The starting design is a nanobody against a Suppressor of fused domain protein from Hymenobacter.

Target: MNAYQQALLAHYAHQWGIQPTALATQRPSAHPVPATFQVLEFAPTPARTMWTYATCGMSLPNMPQQLELHLFSSQQSPELVDLLTAVAHYHQTAHALGVDHTVNFGVPWLPDSACSCGLVSLPYLDGPSLEQMPYQAQQVQCLWLIPITPTERDFKVAHGVEALEELFEQTGIDYVNPTRPSVV

Starting design: QVQLQESGGGLVQAGGSLRLSCAASGNISFAFRAGWYRQAPGKEREFVAGIRFRGYTKYADSVKGRFTISRDNAKNTVYLQMNSLKPEDTAVYYCAVKFWNSRGLGRKSDYWGQGTQVTVSS

The predicted pose of the binder on its target:
Amino acid sequence: MNAYQQALLAHYAHQWGIQPTALATQRPSAHPVPATFQVLEFAPTPARTMWTYATCGMSLPNMPQQLELHLFSSQQSPELVDLLTAVAHYHQTAHALGVDHTVNFGVPWLPDSACSCGLVSLPYLDGPSLEQMPYQAQQVQCLWLIPITPTERDFKVAHGVEALEELFEQTGIDYVNPTRPSVV
Amino acid sequence: QVQLQESGGGLVQAGGSLRLSCAASGNISFAFRAGWYRQAPGKEREFVAGIRFRGYTKYADSVKGRFTISRDNAKNTVYLQMNSLKPEDTAVYYCAVKFWNSRGLGRKSDYWGQGTQVTVSS
């Protein structure tokens, strides 16, 4: 790990109250990312009863904004490591991601999931202290990737992200379960 | 956990102004919404004004144009500027904050203050 990645790991561990598992995922060349890139896995705790997966080195050094993504799961799942690796590759090579952006994977998050898209969201559950990590002369933004269905993506495009967020809150969506029902 | 404390209530003559403050003990900048409610004696609690995370404001028809909700995230404080006060505005005013629902974090999403009395004399 380089100095940036060590600072980011410390930031995550402080915010989530646990060190990552021993898992350092090596990715095949199907999604080429820098050799330093990692996905960190954080096990559930009594205060946080879900698995958390977070990127470590998702942005290239020359990108104007340093973005990192995290997601939650009710289960330990190697598919989510692959998913974050694919999103990192997309961010680096196709379109730089930011708040309120959607990503279409073309495949489900997990088998039997209706969620085949993702919404890049502010980390409403963990708050601004997770979201913003100062590092040297820049701000690192840690954002939340929420599993969404293609119908929810289309709804967001047609009606705006706030309308979708209102539906999420009204229905009480299960943010940790990508096999949840669609809200639209 | 978040605790909310209202201040700025009191006695004021009709046509006067008051500014209510709601200080939060924790960071509320990512709250889904914050708002003010009021309850007059013998009546149910009613919505007065709300501000959502993305800045959209909503007002009850009875206060629209007279009241303004705002927030200062750096101070963890929500404000209600009340102008052109009328005797029918007399009530206990409550601050409320709603956080995003979370299944995995084991905290409640709705928080209320203790209330502050506003009395508008004719």
């Amino acid at each position: 790990m380089n100095a940036y990645q060590q600072a980011l790991l410390a930031h995550y561990a402080h915010q989530w109250g646990i060190q990552p598992t021993a898992l350092a995922t090596q990715r095949p060349s199907a999604h080429p990312v820098p050799a330093t890139f990692q996905v960190l896995e954080f096990a559930p705790t009594p205060a946080r009863t879900m698995w958390t997966y977070a990127t470590c080195g998702m942005s290239l050094p020359n990108m104007p904004q340093q973005l990192e993504l995290h997601l939650f799961s009710s289960q330990q799942s190697p598919e989510l490591v692959d998913l974050l690796t694919a999103v990192a590759h997309y961010h680096q090579t196709a379109h730089a991601l930011g708040v309120d952006h959607t990503v279409n994977f073309g495949v489900p998050w997990l088998p039997d999931s209706a969620c085949s898209c993702g919404l890049v969201s502010l980390p409403y559950l963990d708050g601004p202290s997770l979201e913003q990590m100062p590092y040297q002369a820049q701000q690192v933004q840690c954002l939340w990737l929420i599993p969404i269905t293609p119908t929810e993506r289309d709804f967001k495009v047609a009606h705006g992200v706030e309308a979708l967020e209102e539906l999420f809150e009204q229905t009480g969506i299960d943010y940790v379960n990508p096999t949840r029902p669609s809200v639209v | 956990q978040v605790q909310l404390q209202e201040s700025g209530g009191g006695l004021v003559q009709a046509g006067g102004s008051l500014r209510l403050s709601c200080a939060a003990s924790g960071n509320i900048s990512f709250a889904f919404r914050a708002g003010w409610y009021r309850q007059a004696p013998g009546k149910e609690r009613e919505f007065v004004a709300g501000i959502r995370f993305r800045g959209y404001t909503k007002y009850a028809d009875s206060v629209k144009g007279r009241f303004t909700i705002s927030r200062d995230n750096a101070k963890n404080t929500v404000y209600l500027q009340m102008n052109s006060l009328k005797p029918e505005d007399t009530a206990v005013y409550y601050c409320a904050v709603k956080f995003w629902n979370s299944r995995g974090l084991g905290r409640k999403s709705d928080y209320w203050g203790q209330g502050t009395q506003v009395t508008v004399s004719s």

The structures and all effects on binding are computed, not measured. Numbering is sequential along each chain, not by an antibody scheme.

The binder's Phe30 (CDR1) and Phe53 (CDR2) lie against the target's Leu122–Tyr124 loop. Its Phe32, Arg52, Arg54, Lys98 and Trp100 face an acidic target helix carrying Glu162, Glu165, Glu166 and Glu169. CDR3 continues to the target loops around Thr49 and Asp174. This is the first working design, and each new design is compared with the working design of the moment.

## Design 1: positions 27 and 30

p.Asn27Met and p.Phe30Trp change CDR1, where Asn27 touches target Pro128 and Phe30 spans target Leu122–Tyr124, Gly127, Pro128 and Glu131. In a word, the prediction is worse. Met27 finds no lasting partner and Trp30 keeps only Gly127 and Pro128, perhaps because the larger ring fits the loop poorly. Both mutations are dropped.

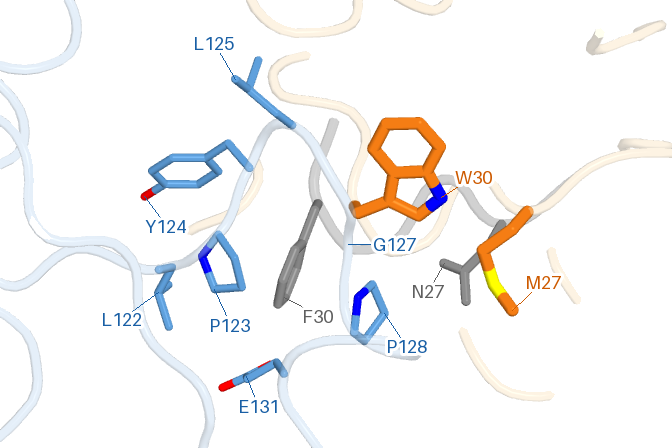
p.Phe30Trp and p.Asn27Met near target Tyr124 and Pro128, with old side chains gray, new ones orange and target residues blue. Dashes in these pictures mark polar contacts in a single prediction; only those that persist from model to model count as bonds in the text.

## Design 2: positions 104 and 107

p.Gly104Ser and p.Arg107Tyr alter CDR3. Gly104 pairs backbone to backbone with target Thr49, and Arg107 hydrogen-bonds to the backbone of target Leu125. The model indicates greatly impaired binding. It cannot place the binder reliably, so contacts offer no explanation, and the working design stands.

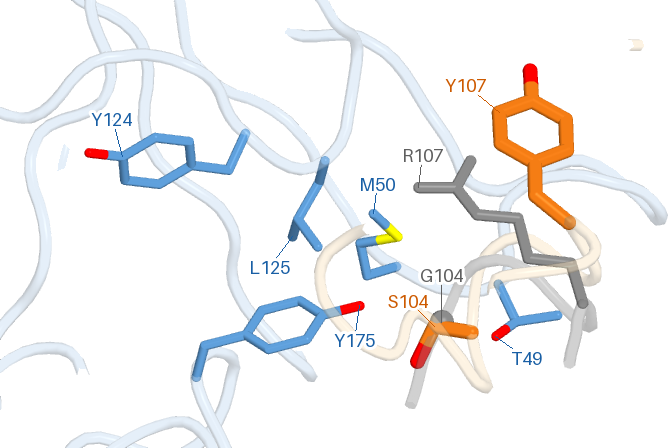
p.Gly104Ser and p.Arg107Tyr with target Thr49, Met50 and Leu125.

## Design 3: positions 100 and 104

p.Trp100Thr shrinks a CDR3 residue resting on target Tyr124, Glu165 and Glu169, while p.Gly104Tyr adds a ring beside target Thr49. With both present, the binder's hold is predicted to tighten.

Thr100 still meets Tyr124 and Glu169, and now hydrogen-bonds to the latter. Tyr104 keeps the backbone pairing, lies against target Met50 and Asp174–Val176, and hydrogen-bonds to Asp174. It probably fills space that glycine leaves empty, though either mutation could contribute. This becomes the working design.

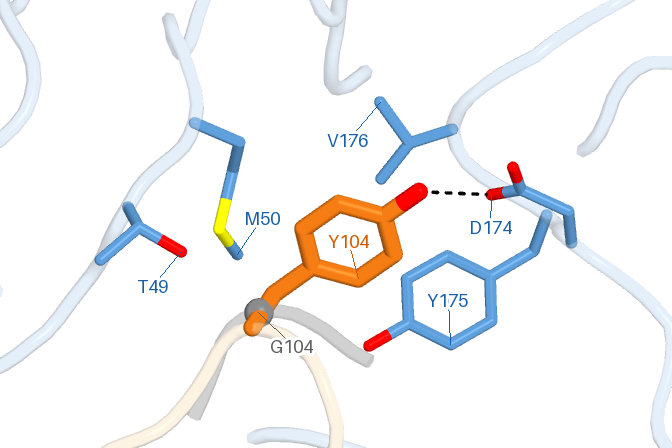
p.Gly104Tyr with target Thr49, Met50 and Asp174–Val176.

## Design 4: positions 32 and 101

p.Phe32Tyr adds a hydroxyl to the CDR1 ring on target Glu165, Glu166 and Glu169, and p.Asn101Gly removes a CDR3 side chain that grazes target Leu125 and Tyr175. The computed verdict is much worse. Tyr32 leaves the helix for the target's Leu122–Pro128 loop and hydrogen-bonds to Glu131, while binder Phe30 and Phe53 lose contacts on that loop. The rings may be competing for one surface. Neither mutation is kept.

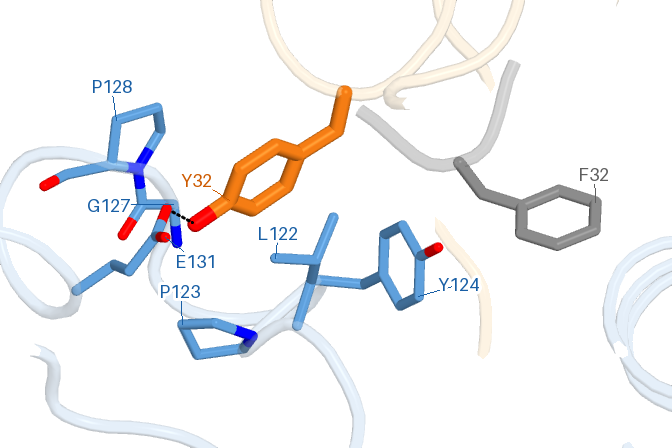
p.Phe32Tyr by target Tyr124, Pro128 and Glu131, with the old binder laid onto the new pose.

## Design 5: positions 56 and 104

p.Tyr56Trp enlarges the CDR2 ring against target Glu162, and p.Tyr104Asn replaces the ring between target Met50 and Val176. Modelled binding is severely impaired. Trp56 still meets Glu162, but Asn104 holds nothing steadily and the binder shifts. Asparagine is probably too small and polar to anchor CDR3 here. The working design is unchanged.

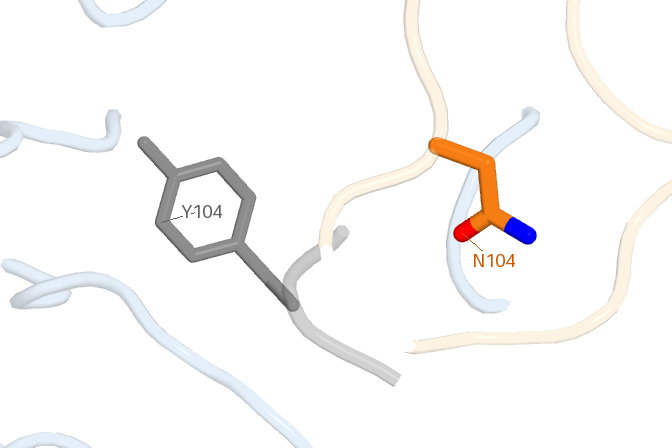
p.Tyr104Asn, with the old binder laid onto the new pose and no target residue near enough to draw.

## Design 6: positions 54 and 101

p.Arg54Gly removes the CDR2 side chain that forms salt bridges with target Asp100 and Glu165. It comes with p.Asn101Gly, at the edge of target Leu125 and Tyr175. The hold is expected to loosen greatly. Gly54 has no stable contact, the binder moves, and its Arg52 swaps target Glu166 for Asp100. This acidic patch seems to need both arginines, and the pair is discarded.

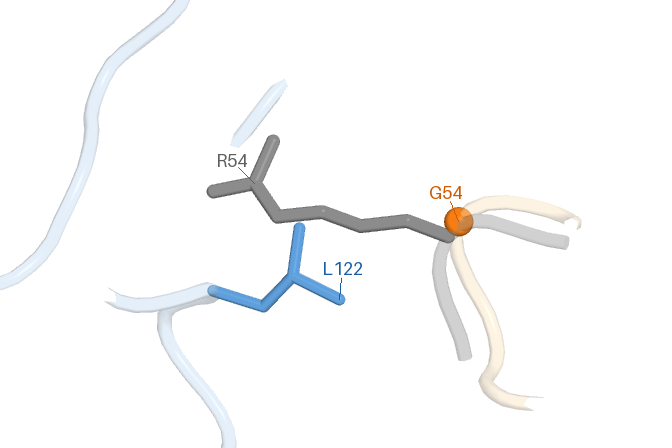
p.Arg54Gly near target Leu122, with the old binder laid onto the new pose.

## Design 7: positions 52 and 100

p.Arg52His replaces the salt-bridge partner of target Glu162 and Glu166, and p.Thr100Arg replaces the hydrogen-bond partner of target Glu169. Summed up, the prediction is worse. His52, shorter and mostly neutral, only brushes the helix. Arg100 lies against target Tyr124 and Tyr175 without pairing with Glu169, so the relocated charge apparently compensates poorly. Both are dropped.

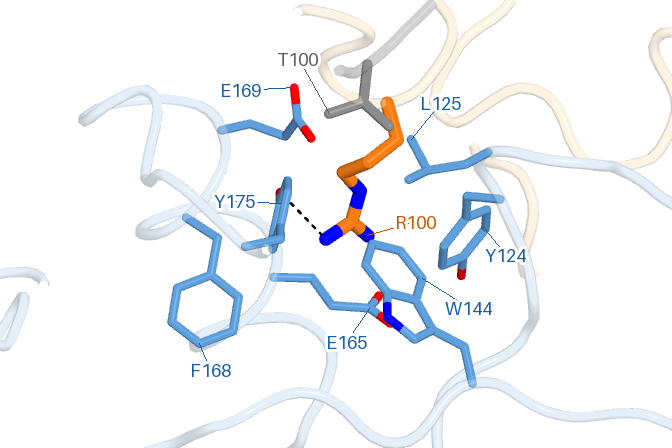
p.Thr100Arg among target Tyr124, Trp144, Glu169 and Tyr175.

## Design 8: positions 30 and 104

p.Phe30Pro changes the ring on target Asp126–Pro128, and p.Tyr104Thr the ring spanning target Met50 and Asp174–Val176. The model points to impaired binding. Pro30 loses Pro128. Thr104 keeps the backbone pairing with target Thr49 and hydrogen-bonds to Tyr175, but misses Asp174 and Val176. Both replacements probably cover too little surface, and neither is retained.

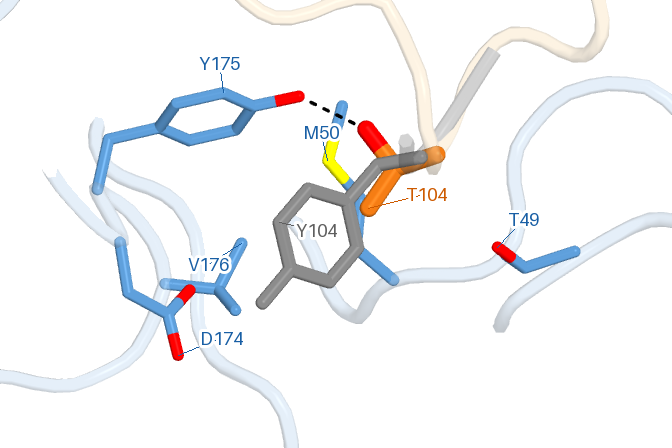
p.Tyr104Thr with target Thr49, Met50 and Asp174–Val176.

## Design 9: positions 29 and 104

p.Ser29Arg lengthens a CDR1 residue that skims target Pro128, and p.Tyr104Leu replaces the ring that hydrogen-bonds to target Asp174. With these present, the predicted hold loosens. Arg29 gains a salt bridge to target Glu131, but Leu104 touches only target Val176, and binder Arg103 loses its bridge to Asp174. Hydrophobic bulk alone seems insufficient at 104. The working design stays.

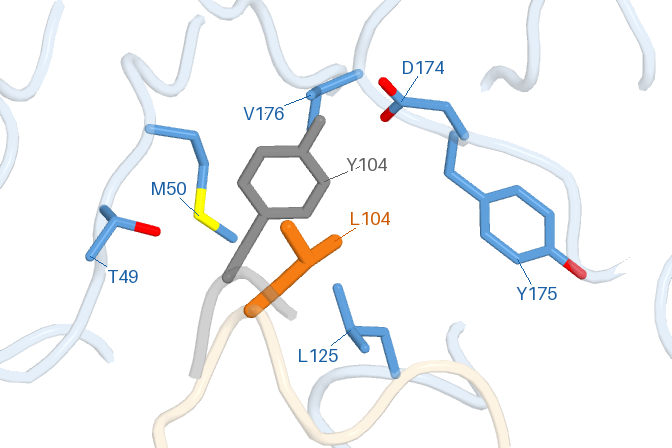
p.Tyr104Leu with target Met50, Asp174 and Val176.

## Design 10: positions 56 and 101

p.Tyr56Ser trims the ring against target Glu162, and p.Asn101Gly removes the side chain lightly touching target Leu125 and Tyr175. In a word, the prediction is better.

Ser56 hydrogen-bonds to Glu162, and a small hydroxyl may suit this carboxylate more than a ring does. Gly101 just grazes Leu125. Its presence here suggests that the partner mutations drive the losses in designs 4 and 6, although its own effect is never isolated. Both mutations join the working design.

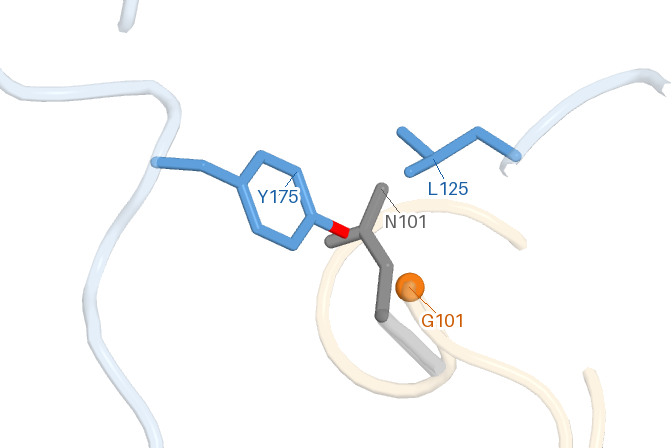
p.Asn101Gly beside target Leu125 and Tyr175.

## Design 11: positions 32 and 33

p.Phe32Leu and p.Arg33Pro change CDR1 neighbours on the target helix: Phe32 covers Glu165, Glu166 and Glu169, and Arg33 forms a salt bridge with Glu166. Computed binding is severely impaired, and no trustworthy pose emerges. Losing a ring and a charge while constraining the backbone could explain this, but there are no contacts to check. Both are rejected.

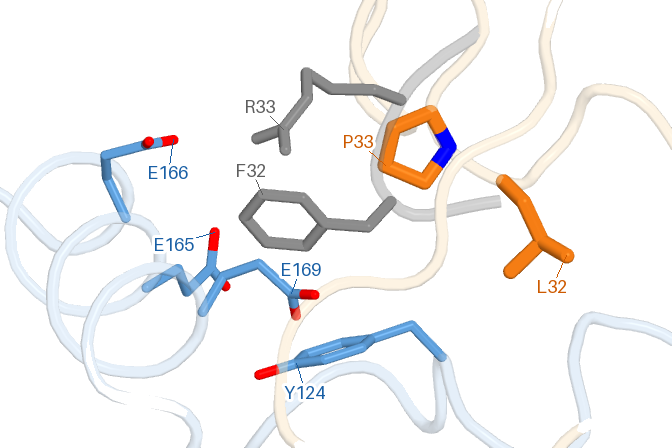
p.Phe32Leu and p.Arg33Pro by target Glu165, Glu166 and Glu169, with the variant laid onto the earlier pose.

## Design 12: positions 29 and 32

p.Ser29Ala removes a hydroxyl at the fringe of target Pro128, and p.Phe32Tyr adds one against the acidic helix. The hold is predicted to loosen sharply. The binder's placement is too uncertain to interpret, though Ser29's marginal role makes Tyr32 the likelier cause. The working design stands.

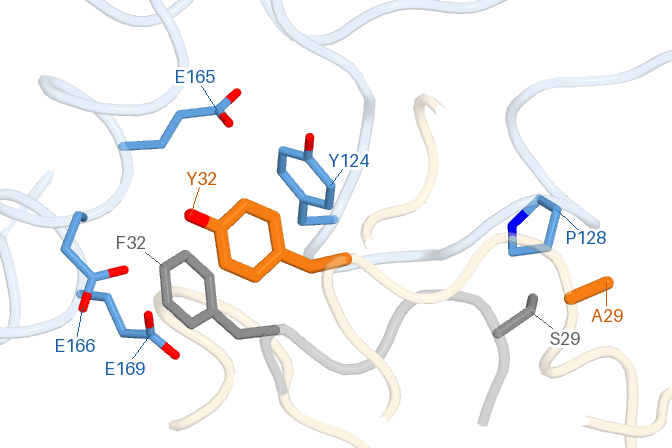
p.Phe32Tyr and p.Ser29Ala with target Pro128, Glu166 and Glu169.

## Design 13: positions 32 and 103

p.Phe32Tyr, on the target helix, now accompanies p.Arg103Gly, which removes CDR3's salt bridge to target Asp174. The modelled verdict is much worse. The binder shifts, Gly103 only brushes target Gly172, and Tyr32 again moves to the loop and Glu131. Three different pairings now implicate Tyr32, whose hydroxyl may not fit against the helix. Neither mutation is kept.

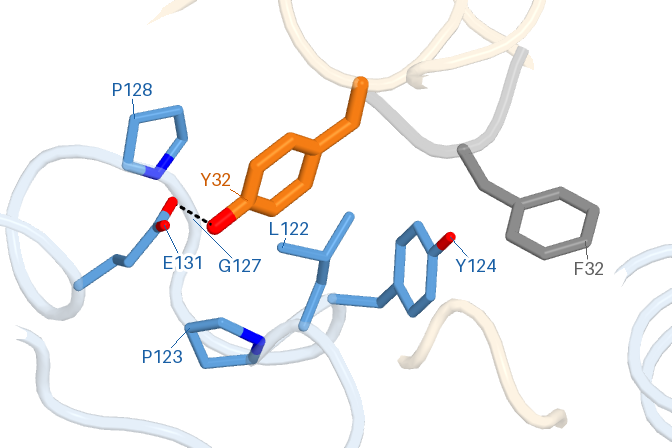
p.Phe32Tyr by target Tyr124, Pro128 and Glu131, with the old binder laid onto the new pose.

## Design 14: positions 53 and 102

p.Phe53Tyr adds a hydroxyl to the CDR2 ring on target Leu122 and Tyr124, and p.Ser102Ala changes a CDR3 residue with no lasting target contact. The model indicates improved binding.

Tyr53 extends over target Pro123, Gly127 and Pro128 and hydrogen-bonds to Glu131. Tyr32 reaches this same site in earlier designs, but Tyr53 does so while Phe32 stays on the helix. That probably explains the gain, though Ala102, still out of contact, could help indirectly. This becomes the working design.

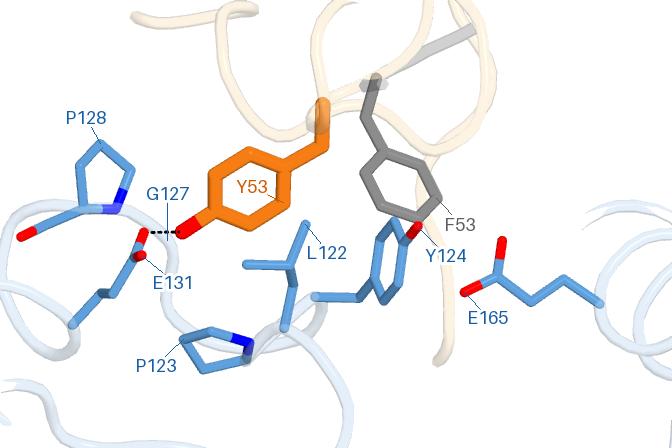
p.Phe53Tyr with target Leu122–Tyr124, Pro128 and Glu131.

## Design 15: positions 33 and 104

p.Arg33Trp replaces a salt-bridge partner of target Glu166, and p.Tyr104His shortens the ring among target Met50, Leu125, Tyr175 and Val176. Given both, the hold is expected to loosen greatly. Trp33 makes no steady contact. His104 keeps its hydrogen bonds to target Thr49 and Asp174 but loses Leu125 and Tyr175. Lost charge and reduced packing may both matter, and the pair is dropped.

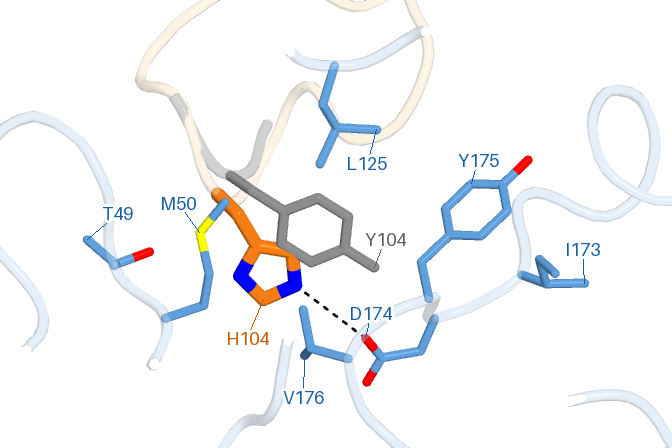
p.Tyr104His with target Thr49, Met50, Asp174 and Val176.

## Design 16: positions 30 and 100

p.Phe30Leu changes the ring on target Gly127 and Pro128. p.Thr100Lys changes a residue nestled among target Tyr124, Trp144, Glu169 and Tyr175. Put briefly, the prediction is much worse. Leu30 loses hold, Lys100 retains only Tyr124, and binder Phe32 leaves the helix. As with arginine, a long cation seems ill suited to this largely aromatic recess. The working design is unchanged.

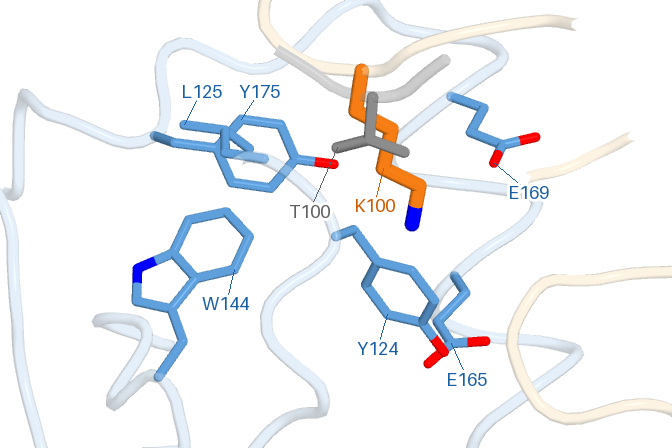
p.Thr100Lys among target Tyr124, Trp144, Glu169 and Tyr175.

## Design 17: positions 30 and 32

p.Phe30His and p.Phe32Thr replace the CDR1 rings on target Gly127 and Pro128 and on the acidic helix, respectively. Modelled binding is impaired. His30 slides to target Asp126 and Gly127, Thr32 touches only target Tyr124, and binder Lys98 loses its bridge to Glu169. Smaller, polar side chains apparently cannot supply the same packing. Both are discarded.

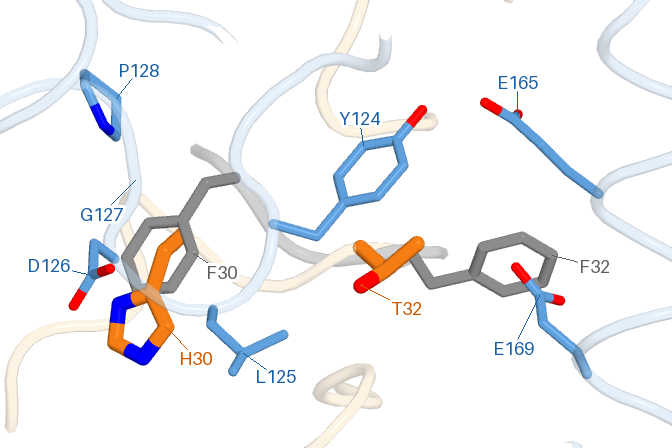
p.Phe30His and p.Phe32Thr with target Tyr124, Asp126, Gly127 and Glu169.

## The final design and what the target wants

Design 14 is the best overall, predicted to bind far better than the start, with a confidently modelled interface. It carries p.Phe53Tyr, p.Tyr56Ser, p.Trp100Thr, p.Asn101Gly, p.Ser102Ala and p.Gly104Tyr.

Final design: QVQLQESGGGLVQAGGSLRLSCAASGNISFAFRAGWYRQAPGKEREFVAGIRYRGSTKYADSVKGRFTISRDNAKNTVYLQMNSLKPEDTAVYYCAVKFTGARYLGRKSDYWGQGTQVTVSS

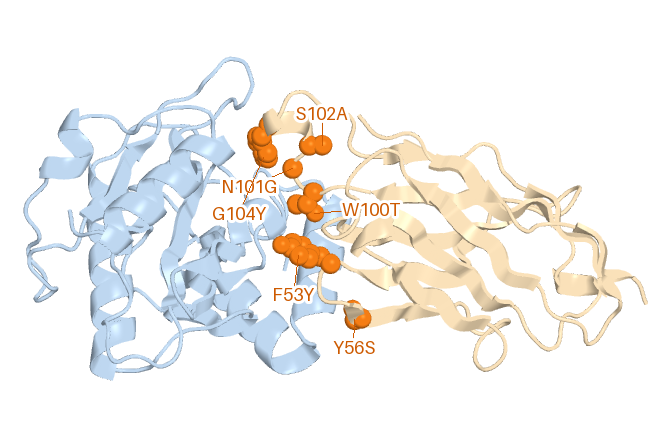
The whole final complex, with the target pale blue, the binder pale orange and the changed side chains as orange spheres.

Mutations always come in pairs, so preferences at single positions are inferences. Against the target's acidic helix and Asp100, the predictions favor positive charge at binder positions 33, 52, 54 and 98, with phenylalanine at 32. They also favor small hydroxyl side chains at binder 56 and 100, bonding to target Glu162 and Glu169.

On the target's loops they favor aromatic rings: binder Phe30 on Pro128, Tyr53 reaching Glu131, and Tyr104 packing between Met50 and Val176 while hydrogen-bonding to Thr49 and Asp174. Binder positions 101 and 102 contribute little contact and tolerate small residues.

The predictions argue against tyrosine at 32, long cations at 100, smaller substitutes for Tyr104, and removing the arginines that face the helix. An extra salt bridge or hydrogen bond is unlikely to pay if it comes at the cost of these anchors.